# Tuning a minibinder against an ANTAR domain protein

The target is an ANTAR domain-containing protein from Actinomycetes.

Target sequence: MISPSGENDRRAFVRQLIDRQPADLGLLQRVCLAAVEALSATGSGISVMTGDGTRGACAASDPWSERVEELQFVLGEGPCIDAFAARRPVLTPDLSDAGRYRWPFYGPAARDDGVRAVFAFPLQVGAARLGVMDIFRDRAGPLNGVELQTAFTLTEVTVGALLDMEQREAGRDGDAGILDVSRRAELFQAQGMVMMQLGVSIGEALARMRAHAFARNRRLENVARDVVERRLRFDGRDE

Starting binder: MSLEEKKEKKVEELLEEADEIEDPEEAENARAAVEAMRVLAKFLNPDDLDEDGELTTGVEYDGKEYSLTVKKD

Computed backbone of the complex, before any changes:
């Protein structure tokens, strides 16, 4: 049974595990290494994606994991793509028949590379979809209850850390996709907050943010940052 | 009945359905899917009610789709 204090302890453990990874590695790679250790996995991959499922960035615990993560985008199918589109985990404890049936190209290719189980967890906050974390095993079998709870804690902590890193200046001289994803993620989070403040659709929330930005000659990205950092509210509270 | 009590009642109902599955592997998969949804249900936001006043979460497990739906009081 998980109490509120037990959940906080799990979050702290996961953060410490990520922080203990080699300091010269990027955030996403450190998360992948932490996931391998915490879940007794063979490997892990993370894809940061746009709202249409286009990969903006990828990280992995090792070259094998990088290959099997990226294969999904080369082939245009796979557990990562399904999890992102459906906004729910795709848990495949035995890639044999399910992989072939569900992913006629990715399944056989991943099996040929030694994948036997794949667990895909969306990285998302509110209405915003940031990407997916994949856990790969070279043996069939489920994640047990403790492993499932740990995996979901990893996704929660990773979303928080990713947003913090992306907001500061992640990818300044790197992949343009990383910069686009960071700006999009902050905008999506702000949209979700404005949706809740006003009780309106995501499209109306965006329109209200754009109108505010235009009226005050501000960039939309700066308006979004003010909303996320609670310096700006659209409901009139805490004026 | 509170929303949290409704979530737990629905989890219990789904576990009972899984217990009635004859194939042990299929029953184990259904239980694992329900356990994943129990964790996901912690993140159901009462403000995300659909047109019927329901909240839904789900998982795809071993190629099959599972969902958990609760209705706010």
């Amino acid at each position: 049974m998980i109490s509120p204090s037990g959940e906080n302890d799990r979050r702290a453990f996961v953060r410490q595990l990520i922080d203990r990874q080699p300091a010269d590695l990027g955030l996403l790679q450190r998360v992948c290494l932490a996931a391998v250790e915490a879940l007794s996995a063979t490997g892990s991959g993370i894809s940061v994606m746009t709202g249409d499922g286009t990969r903006g960035a990828c990280a992995a615990s090792d070259p094998w994991s990088e290959r099997v993560e990226e294969l999904q985008f080369v082939l245009g199918e796979g557990p990562c793509i399904d999890a992102f589109a459906a906004r729910r985990p795709v848990l495949t404890p035995d890639l044999s028949d399910a992989g072939r049936y569900r992913w006629p190209f990715y399944g056989p290719a991943a099996r040929d590379d030694g994948v036997r189980a794949v667990f895909a967890f969306p990285l998302q906050v509110g209405a915003a979809r940031l990407g997916v974390m994949d856990i790969f095993r070279d043996r069939a079998g489920p994640l047990n209850g403790v492993e499932l709870q740990t995996a979901f804690t990893l996704t929660e902590v990773t979303v928080g850390a990713l947003l913090d890193m992306e907001q500061r200046e992640a990818g300044r001289d790197g992949d343009a996709g990383i910069l686009d994803v960071s700006r999009r993620a902050e905008l999506f989070q702000a949209q979700g907050m404005v949706m809740m403040q006003l009780g309106v659709s995501i499209g109306e929330a965006l329109a209200r943010m754009r109108a505010h930005a235009f009226a005050r000659n501000r960039r939309l990205e700066n308006v979004a940052r003010d909303v996320v950092e609670r310096r700006l509210r659209f409901d009139g509270r805490d004026e | 009945m509170s929303l949290e009590e409704k979530k737990e009642k629905k989890v219990e109902e789904l576990l009972e359905e899984a217990d009635e599955i004859e194939d042990p592997e299929e029953a184990e998969n259904a239980r694992a899917a329900v356990e994943a949804m129990r964790v996901l249900a912690k993140f159901l936001n009462p403000d995300d009610l659909d047109e019927d006043g329901e909240l839904t979460t789900g998982v795809e497990y071993d190629g099959k789709e599972y969902s958990l739906t609760v209705k706010k009081d």

Every structure and outcome here is a model's prediction, plausible but never measured.

## Round 1

What are L to V at position 40 and D to E at position 47 likely to do to binding? The binder's L40, in its second helix, rests on the target's P89 and F152, while D47 sits in a loop with no lasting contact.

Likely nothing, so the starting design remains the parent. V40 keeps the same partners, E47 stays free, and the binder's F43 picks up F152. This patch seems to tolerate a smaller hydrophobic residue.

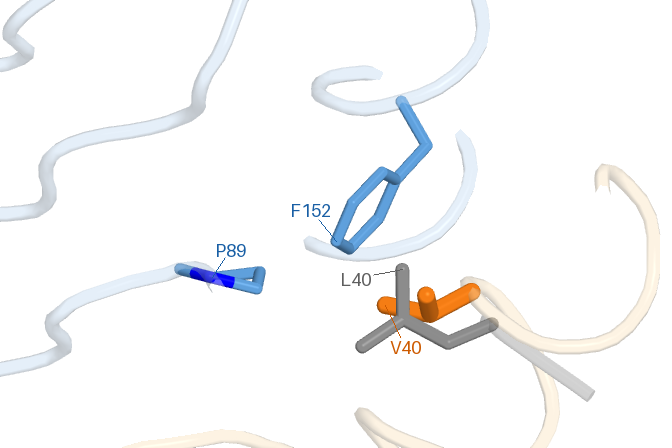
L to V at position 40 beside P89 and F152, with the old side chain gray, the new one orange and target residues blue. The close-ups each come from a single predicted structure, whose polar contacts are dashed; some don't hold up in repeat predictions, and the text doesn't count them.

## Round 2

Should A to G at position 36 and Y to E at position 61 go into affinity maturation? A36, in the second helix, touches the target's L148. Y61, on the first strand, lies against the target's L91 and P93.

No; they seem to undermine predicted binding severely. The model finds no convincing placement for the binder. Glycine can loosen a helix and glutamate is a poor match for a nonpolar patch, so either could be responsible.

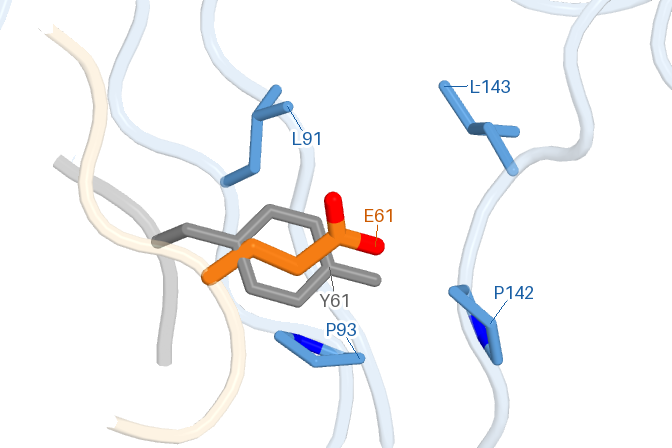
Y to E at position 61, with the target's L91, P93 and P142.

## Round 3

Suppose someone swaps in V to F at position 39 and G to Y at position 58. Would that be an upgrade? Helical V39 touches the target's F152, and G58, on the first strand, grazes the target's R88 and P89.

No, a predicted downgrade. F39 extends to G145, L148 and Q149, and Y58 leans on R88. The extra bulk may keep the surfaces from seating well, though either substitution could be the cause.

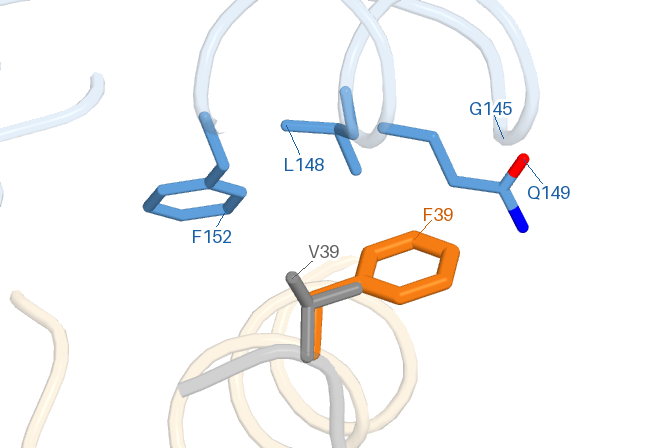
V to F at position 39, with the target's G145, L148, Q149 and F152.

## Round 4

What is E to K at position 28 likely to do to binding? E28 is in the second helix and has no regular partner on the target.

Likely enhance it, and this design becomes the parent. K28 has no partner either, but the binder's V39 gains the target's L148 and F43 gains F152. The charge reversal may help indirectly, since both proteins are rich in acidic residues, but the contacts do not establish why.

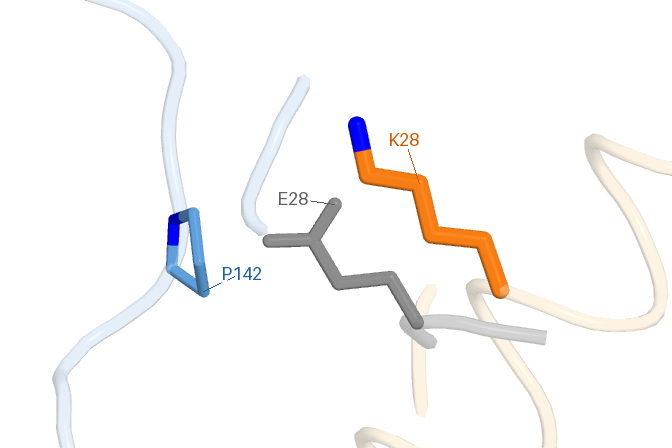
E to K at position 28, with the target's P142.

## Round 5

Do E to D at position 60 and Y to A at position 61 belong in the next parent? The binder's E60 makes backbone hydrogen bonds with the target's P89 and L91, touches V90 and forms a salt bridge with R102, despite lying near negatively charged D82. Y61 covers L91 and P93.

No; predicted binding falls sharply, and no reliable docking emerges. Losing the tyrosine ring is a suspect again, although the shorter acid may contribute.

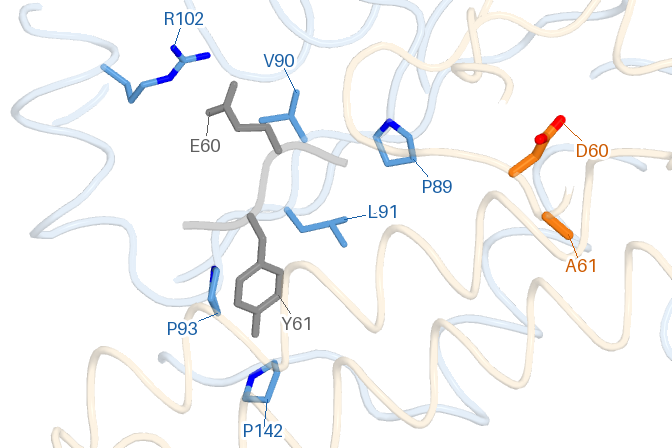
E to D at position 60 and Y to A at position 61, overlaid on the parent's pose near the target's P89, L91, P93 and R102.

## Round 6

Would L to Y at position 40 with T to V at position 57 be an upgrade? L40 sits against the target's P89 and F152, while T57, on the first strand, does not engage the target.

Yes, a predicted upgrade, and both are carried forward. Y40 keeps those partners and hydrogen-bonds to the target's Q124. The binder's A36 meets L148, and F43 reaches T153 and E156. V57 makes no steady contact, but valine suits strands, so the gain could come from either substitution.

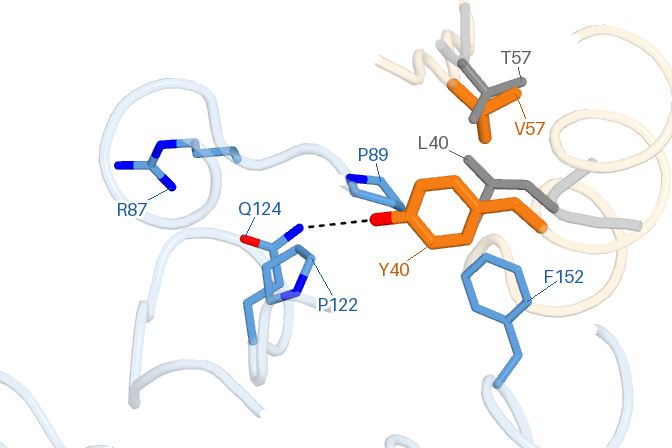
L to Y at position 40 and T to V at position 57, with the target's P89, Q124 and F152.

## Round 7

How are A to V at position 18 and G to S at position 58 likely to affect binding? A18, in the first helix, makes no lasting target contact, and G58 only brushes the target's R88 and P89.

Likely not at all, so the parent stays. V18 remains off the interface and S58 is as peripheral as glycine, suggesting there is room for a small side chain.

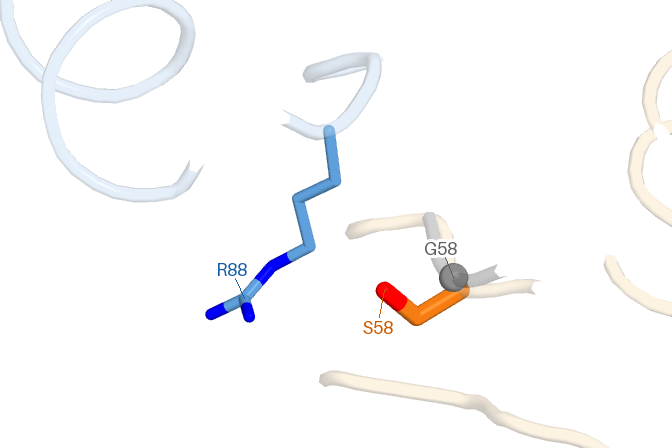
G to S at position 58, with the target's R88.

## Round 8

Should Y to G at position 61 be kept for affinity maturation? The binder's Y61 rests on the target's L91 and P93.

No; it seems to do major damage to predicted binding. G61 loses its hold and the binder shifts: N29 meets the target's P93, A32 meets P142, V59 trades P89 for L91, and F43 leaves E156. This lone substitution shows that Y61 matters, probably because its ring buries nonpolar surface and steadies the strand.

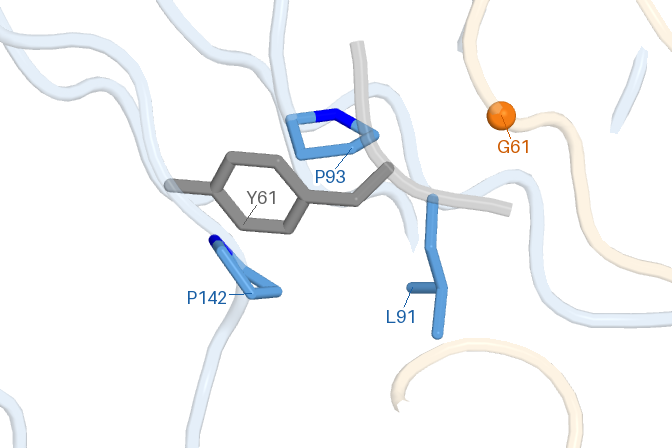
Y to G at position 61, with the target's L91, P93 and P142.

## Round 9

Suppose the binder takes V to R at position 39 and G to W at position 58. Is that an upgrade? V39 now nestles against the target's L148, Q149 and F152, while G58 skims R88 and P89.

No, a downgrade in predicted binding. R39 keeps those neighbors and hydrogen-bonds to the backbone of G145, and W58 lies on R88. As in round 3, crowding at one or both positions may outweigh the added contacts.

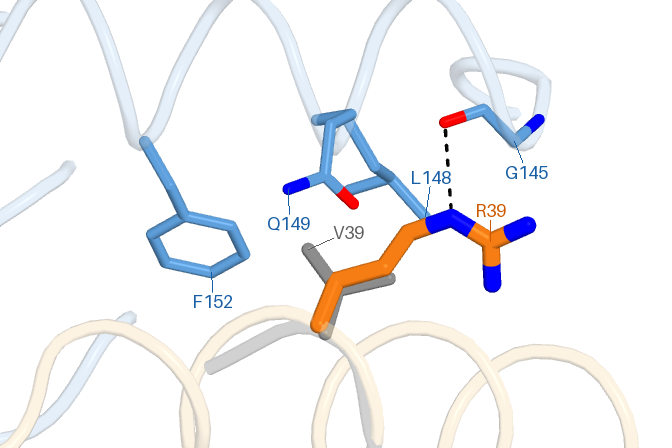
V to R at position 39, with the target's G145, L148, Q149 and F152.

## Round 10

What are K to Q at position 42 and P to E at position 46 likely to do? Helical K42 formed a salt bridge with the target's E7 in the starting design, but has no steady partner in the parent. Neither does P46, in a loop.

Likely enhance binding, and the pair enters the parent. Q42 touches the target's I2 and hydrogen-bonds to Q149, while E46 stays free. Pairing neutral amides is a plausible benefit, though replacing proline could also help the loop.

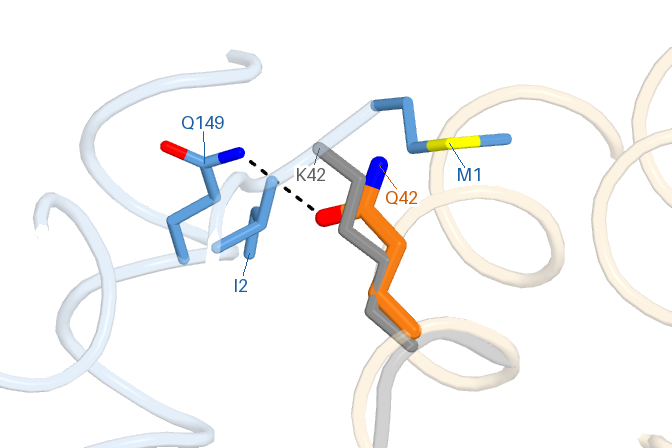
K to Q at position 42, with the old binder overlaid on the new pose beside the target's I2 and Q149.

## Round 11

Are D to N at position 62 and E to D at position 65 worth keeping? The binder's loop residue D62 makes a backbone hydrogen bond with the target's L91 and touches P93. E65, on the second strand, just reaches the target's R88.

They are optional; predicted binding seems unaffected, and the parent stays. N62 preserves both interactions, as expected when the hydrogen bond uses the backbone. D65 forms a salt bridge with R88, to no evident benefit.

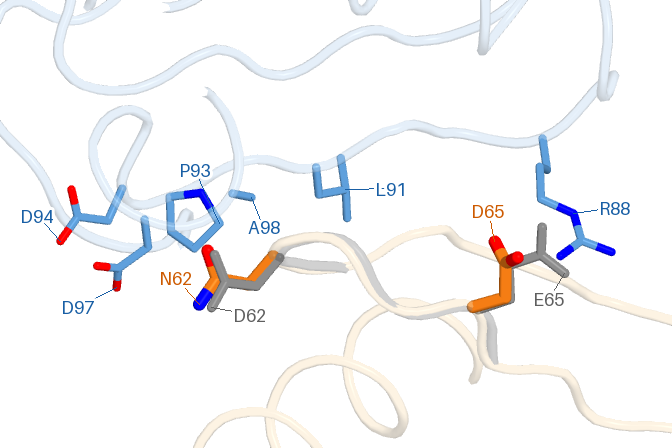
D to N at position 62 and E to D at position 65, with the target's R88, L91 and P93.

## Round 12

Would swapping in Y to H at position 40 and D to E at position 47 be an upgrade? In this parent, Y40 contacts the target's P89 and F152, and D47 has no partner.

No, the prediction is more of a wash. H40 covers the same residues, E47 remains unengaged, and the binder's V59 adds the target's L91. A smaller ring appears sufficient.

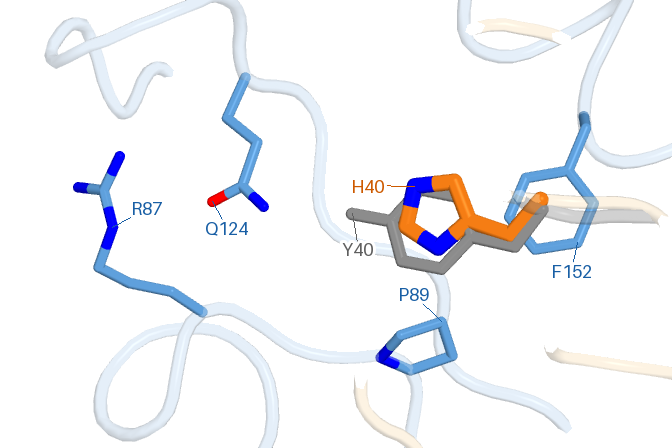
Y to H at position 40, with the target's P89, Q124 and F152.

## Round 13

What is V to Y at position 39 likely to do to binding? The valine fits against the target's L148, Q149 and F152.

Likely diminish it. Y39 keeps these contacts and adds G145. With position 58 unchanged this time, the result suggests that a large residue at 39 is enough to spoil the fit against the target's helix.

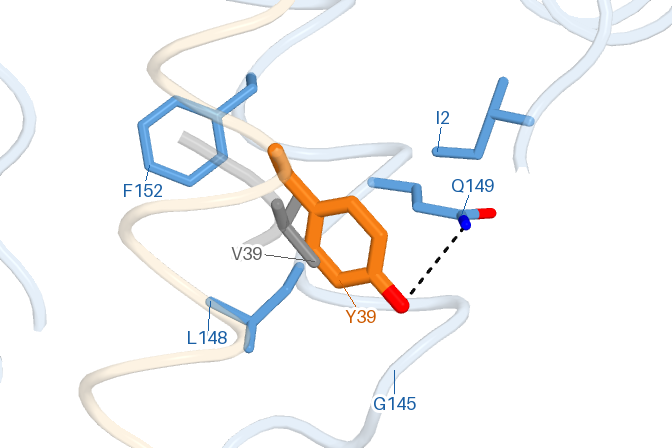
V to Y at position 39, with the target's G145, L148, Q149 and F152.

## Round 14

Should Y to H at position 40 go forward on its own? Y40 lies across the target's P89 and F152.

It is optional; modelled binding seems unchanged, and tyrosine stays. H40 again holds both partners, so the tyrosine hydroxyl, which reached Q124 in round 6, looks dispensable.

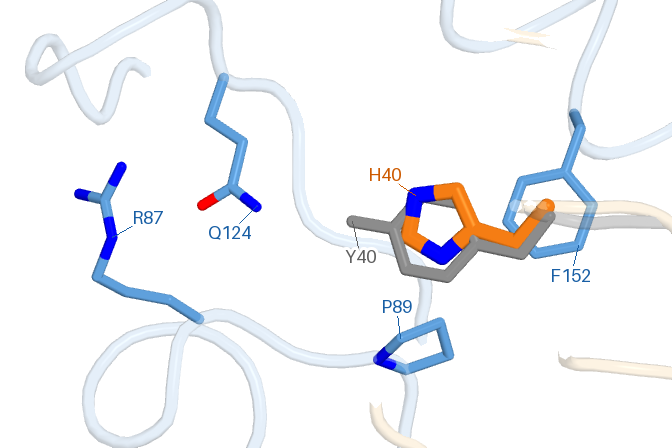
Y to H at position 40 alone, with the target's P89, Q124 and F152.

## Round 15

Suppose we try V to A at position 39 and Y to S at position 61. An upgrade? V39 meets the target's L148, Q149 and F152, and Y61 meets L91 and P93.

No, a steep predicted downgrade. A39 retains its partners, but S61 loses P93 and scarcely reaches L91. Given round 8, the missing ring is the likelier cause, although alanine is never tested alone.

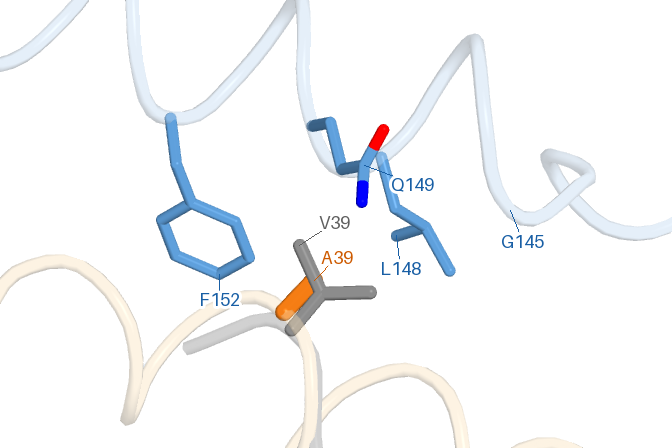
V to A at position 39, with the target's L148, Q149 and F152.

## Round 16

What might E to N at position 35 and E to S at position 60 do to binding? Helical E35 grazes the target's G145 and L148. E60 bonds to the backbone of P89 and L91, touches V90 and pairs with R102, close to D82.

Likely nothing, so neither is adopted. N35 loses contact, and A36 leaves L148. S60 keeps the backbone bonds and V90, and hydrogen-bonds to R102, which also pairs with the binder's E65. That rearrangement, plus relief from D82's like charge, may offset the lost salt bridge.

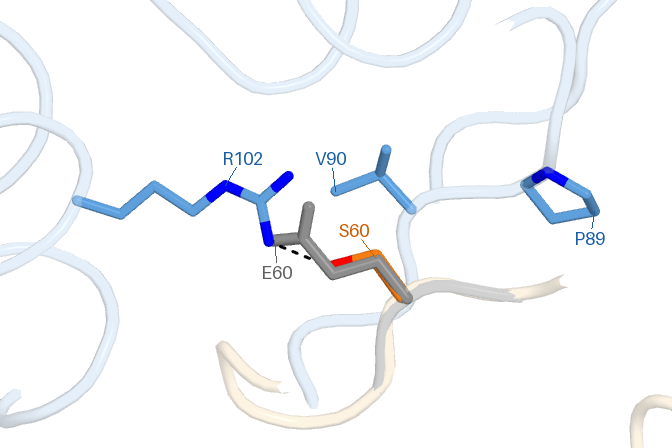
E to S at position 60, with the target's P89, V90 and R102.

## Round 17

Should E to D at position 65 be kept by itself? The binder's E65 makes only glancing contact with the target's R88.

It is optional; predicted binding holds level, and the parent stands. D65 again forms a salt bridge with R88, perhaps too exposed to water to add much.

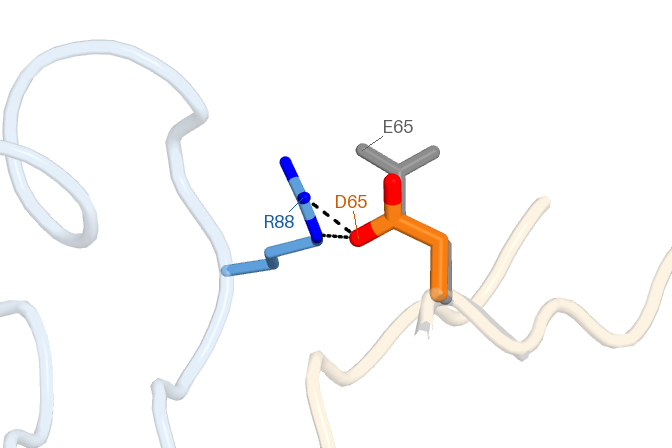
E to D at position 65, with the target's R88.

## Round 18

Would R to K at position 38 be an upgrade? R38, in the binder's second helix, has no lasting target contact.

No, a predicted wash, and arginine stays. K38 keeps the charge and is equally unengaged, so little changes at the interface.

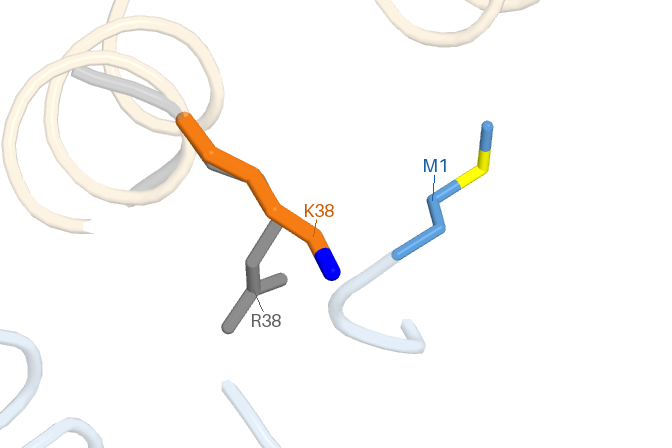
R to K at position 38, with the target's M1.

## What this target wants

The best design comes from round 10, and its predicted binding is far better than the starting binder's. It carries E to K at position 28, L to Y at position 40, K to Q at position 42, P to E at position 46 and T to V at position 57.

Final binder: MSLEEKKEKKVEELLEEADEIEDPEEAKNARAAVEAMRVYAQFLNEDDLDEDGELTVGVEYDGKEYSLTVKKD

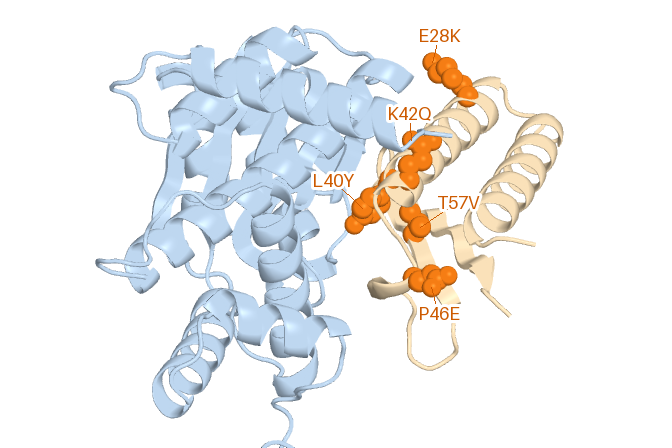
The final complex, with the target pale blue, the binder pale orange and side chains that differ from the start as orange spheres.

The predictions favor two gripping surfaces. On one, binder residues 59 to 62 run along the target's P89 to P93, with backbone hydrogen bonds from 60 and 62. Those two side chains have some latitude: glutamate or serine at 60, aspartate or asparagine at 62. Keep Y61 over L91 and P93, since every design that replaces it fares far worse.

On the other, the binder's second helix covers the target's L148, Q149 and F152. The predictions favor small A36, compact V39, tyrosine or histidine at 40, Q42 bonding to Q149, and F43 spanning F152, T153 and E156. Lysine is preferred to glutamate at 28, despite making no steady contact.

Avoid bulk at 39, and be wary of it at 58, where large residues appear only alongside bulky ones at 39. Against this target, an extra contact or salt bridge does not guarantee better predicted binding.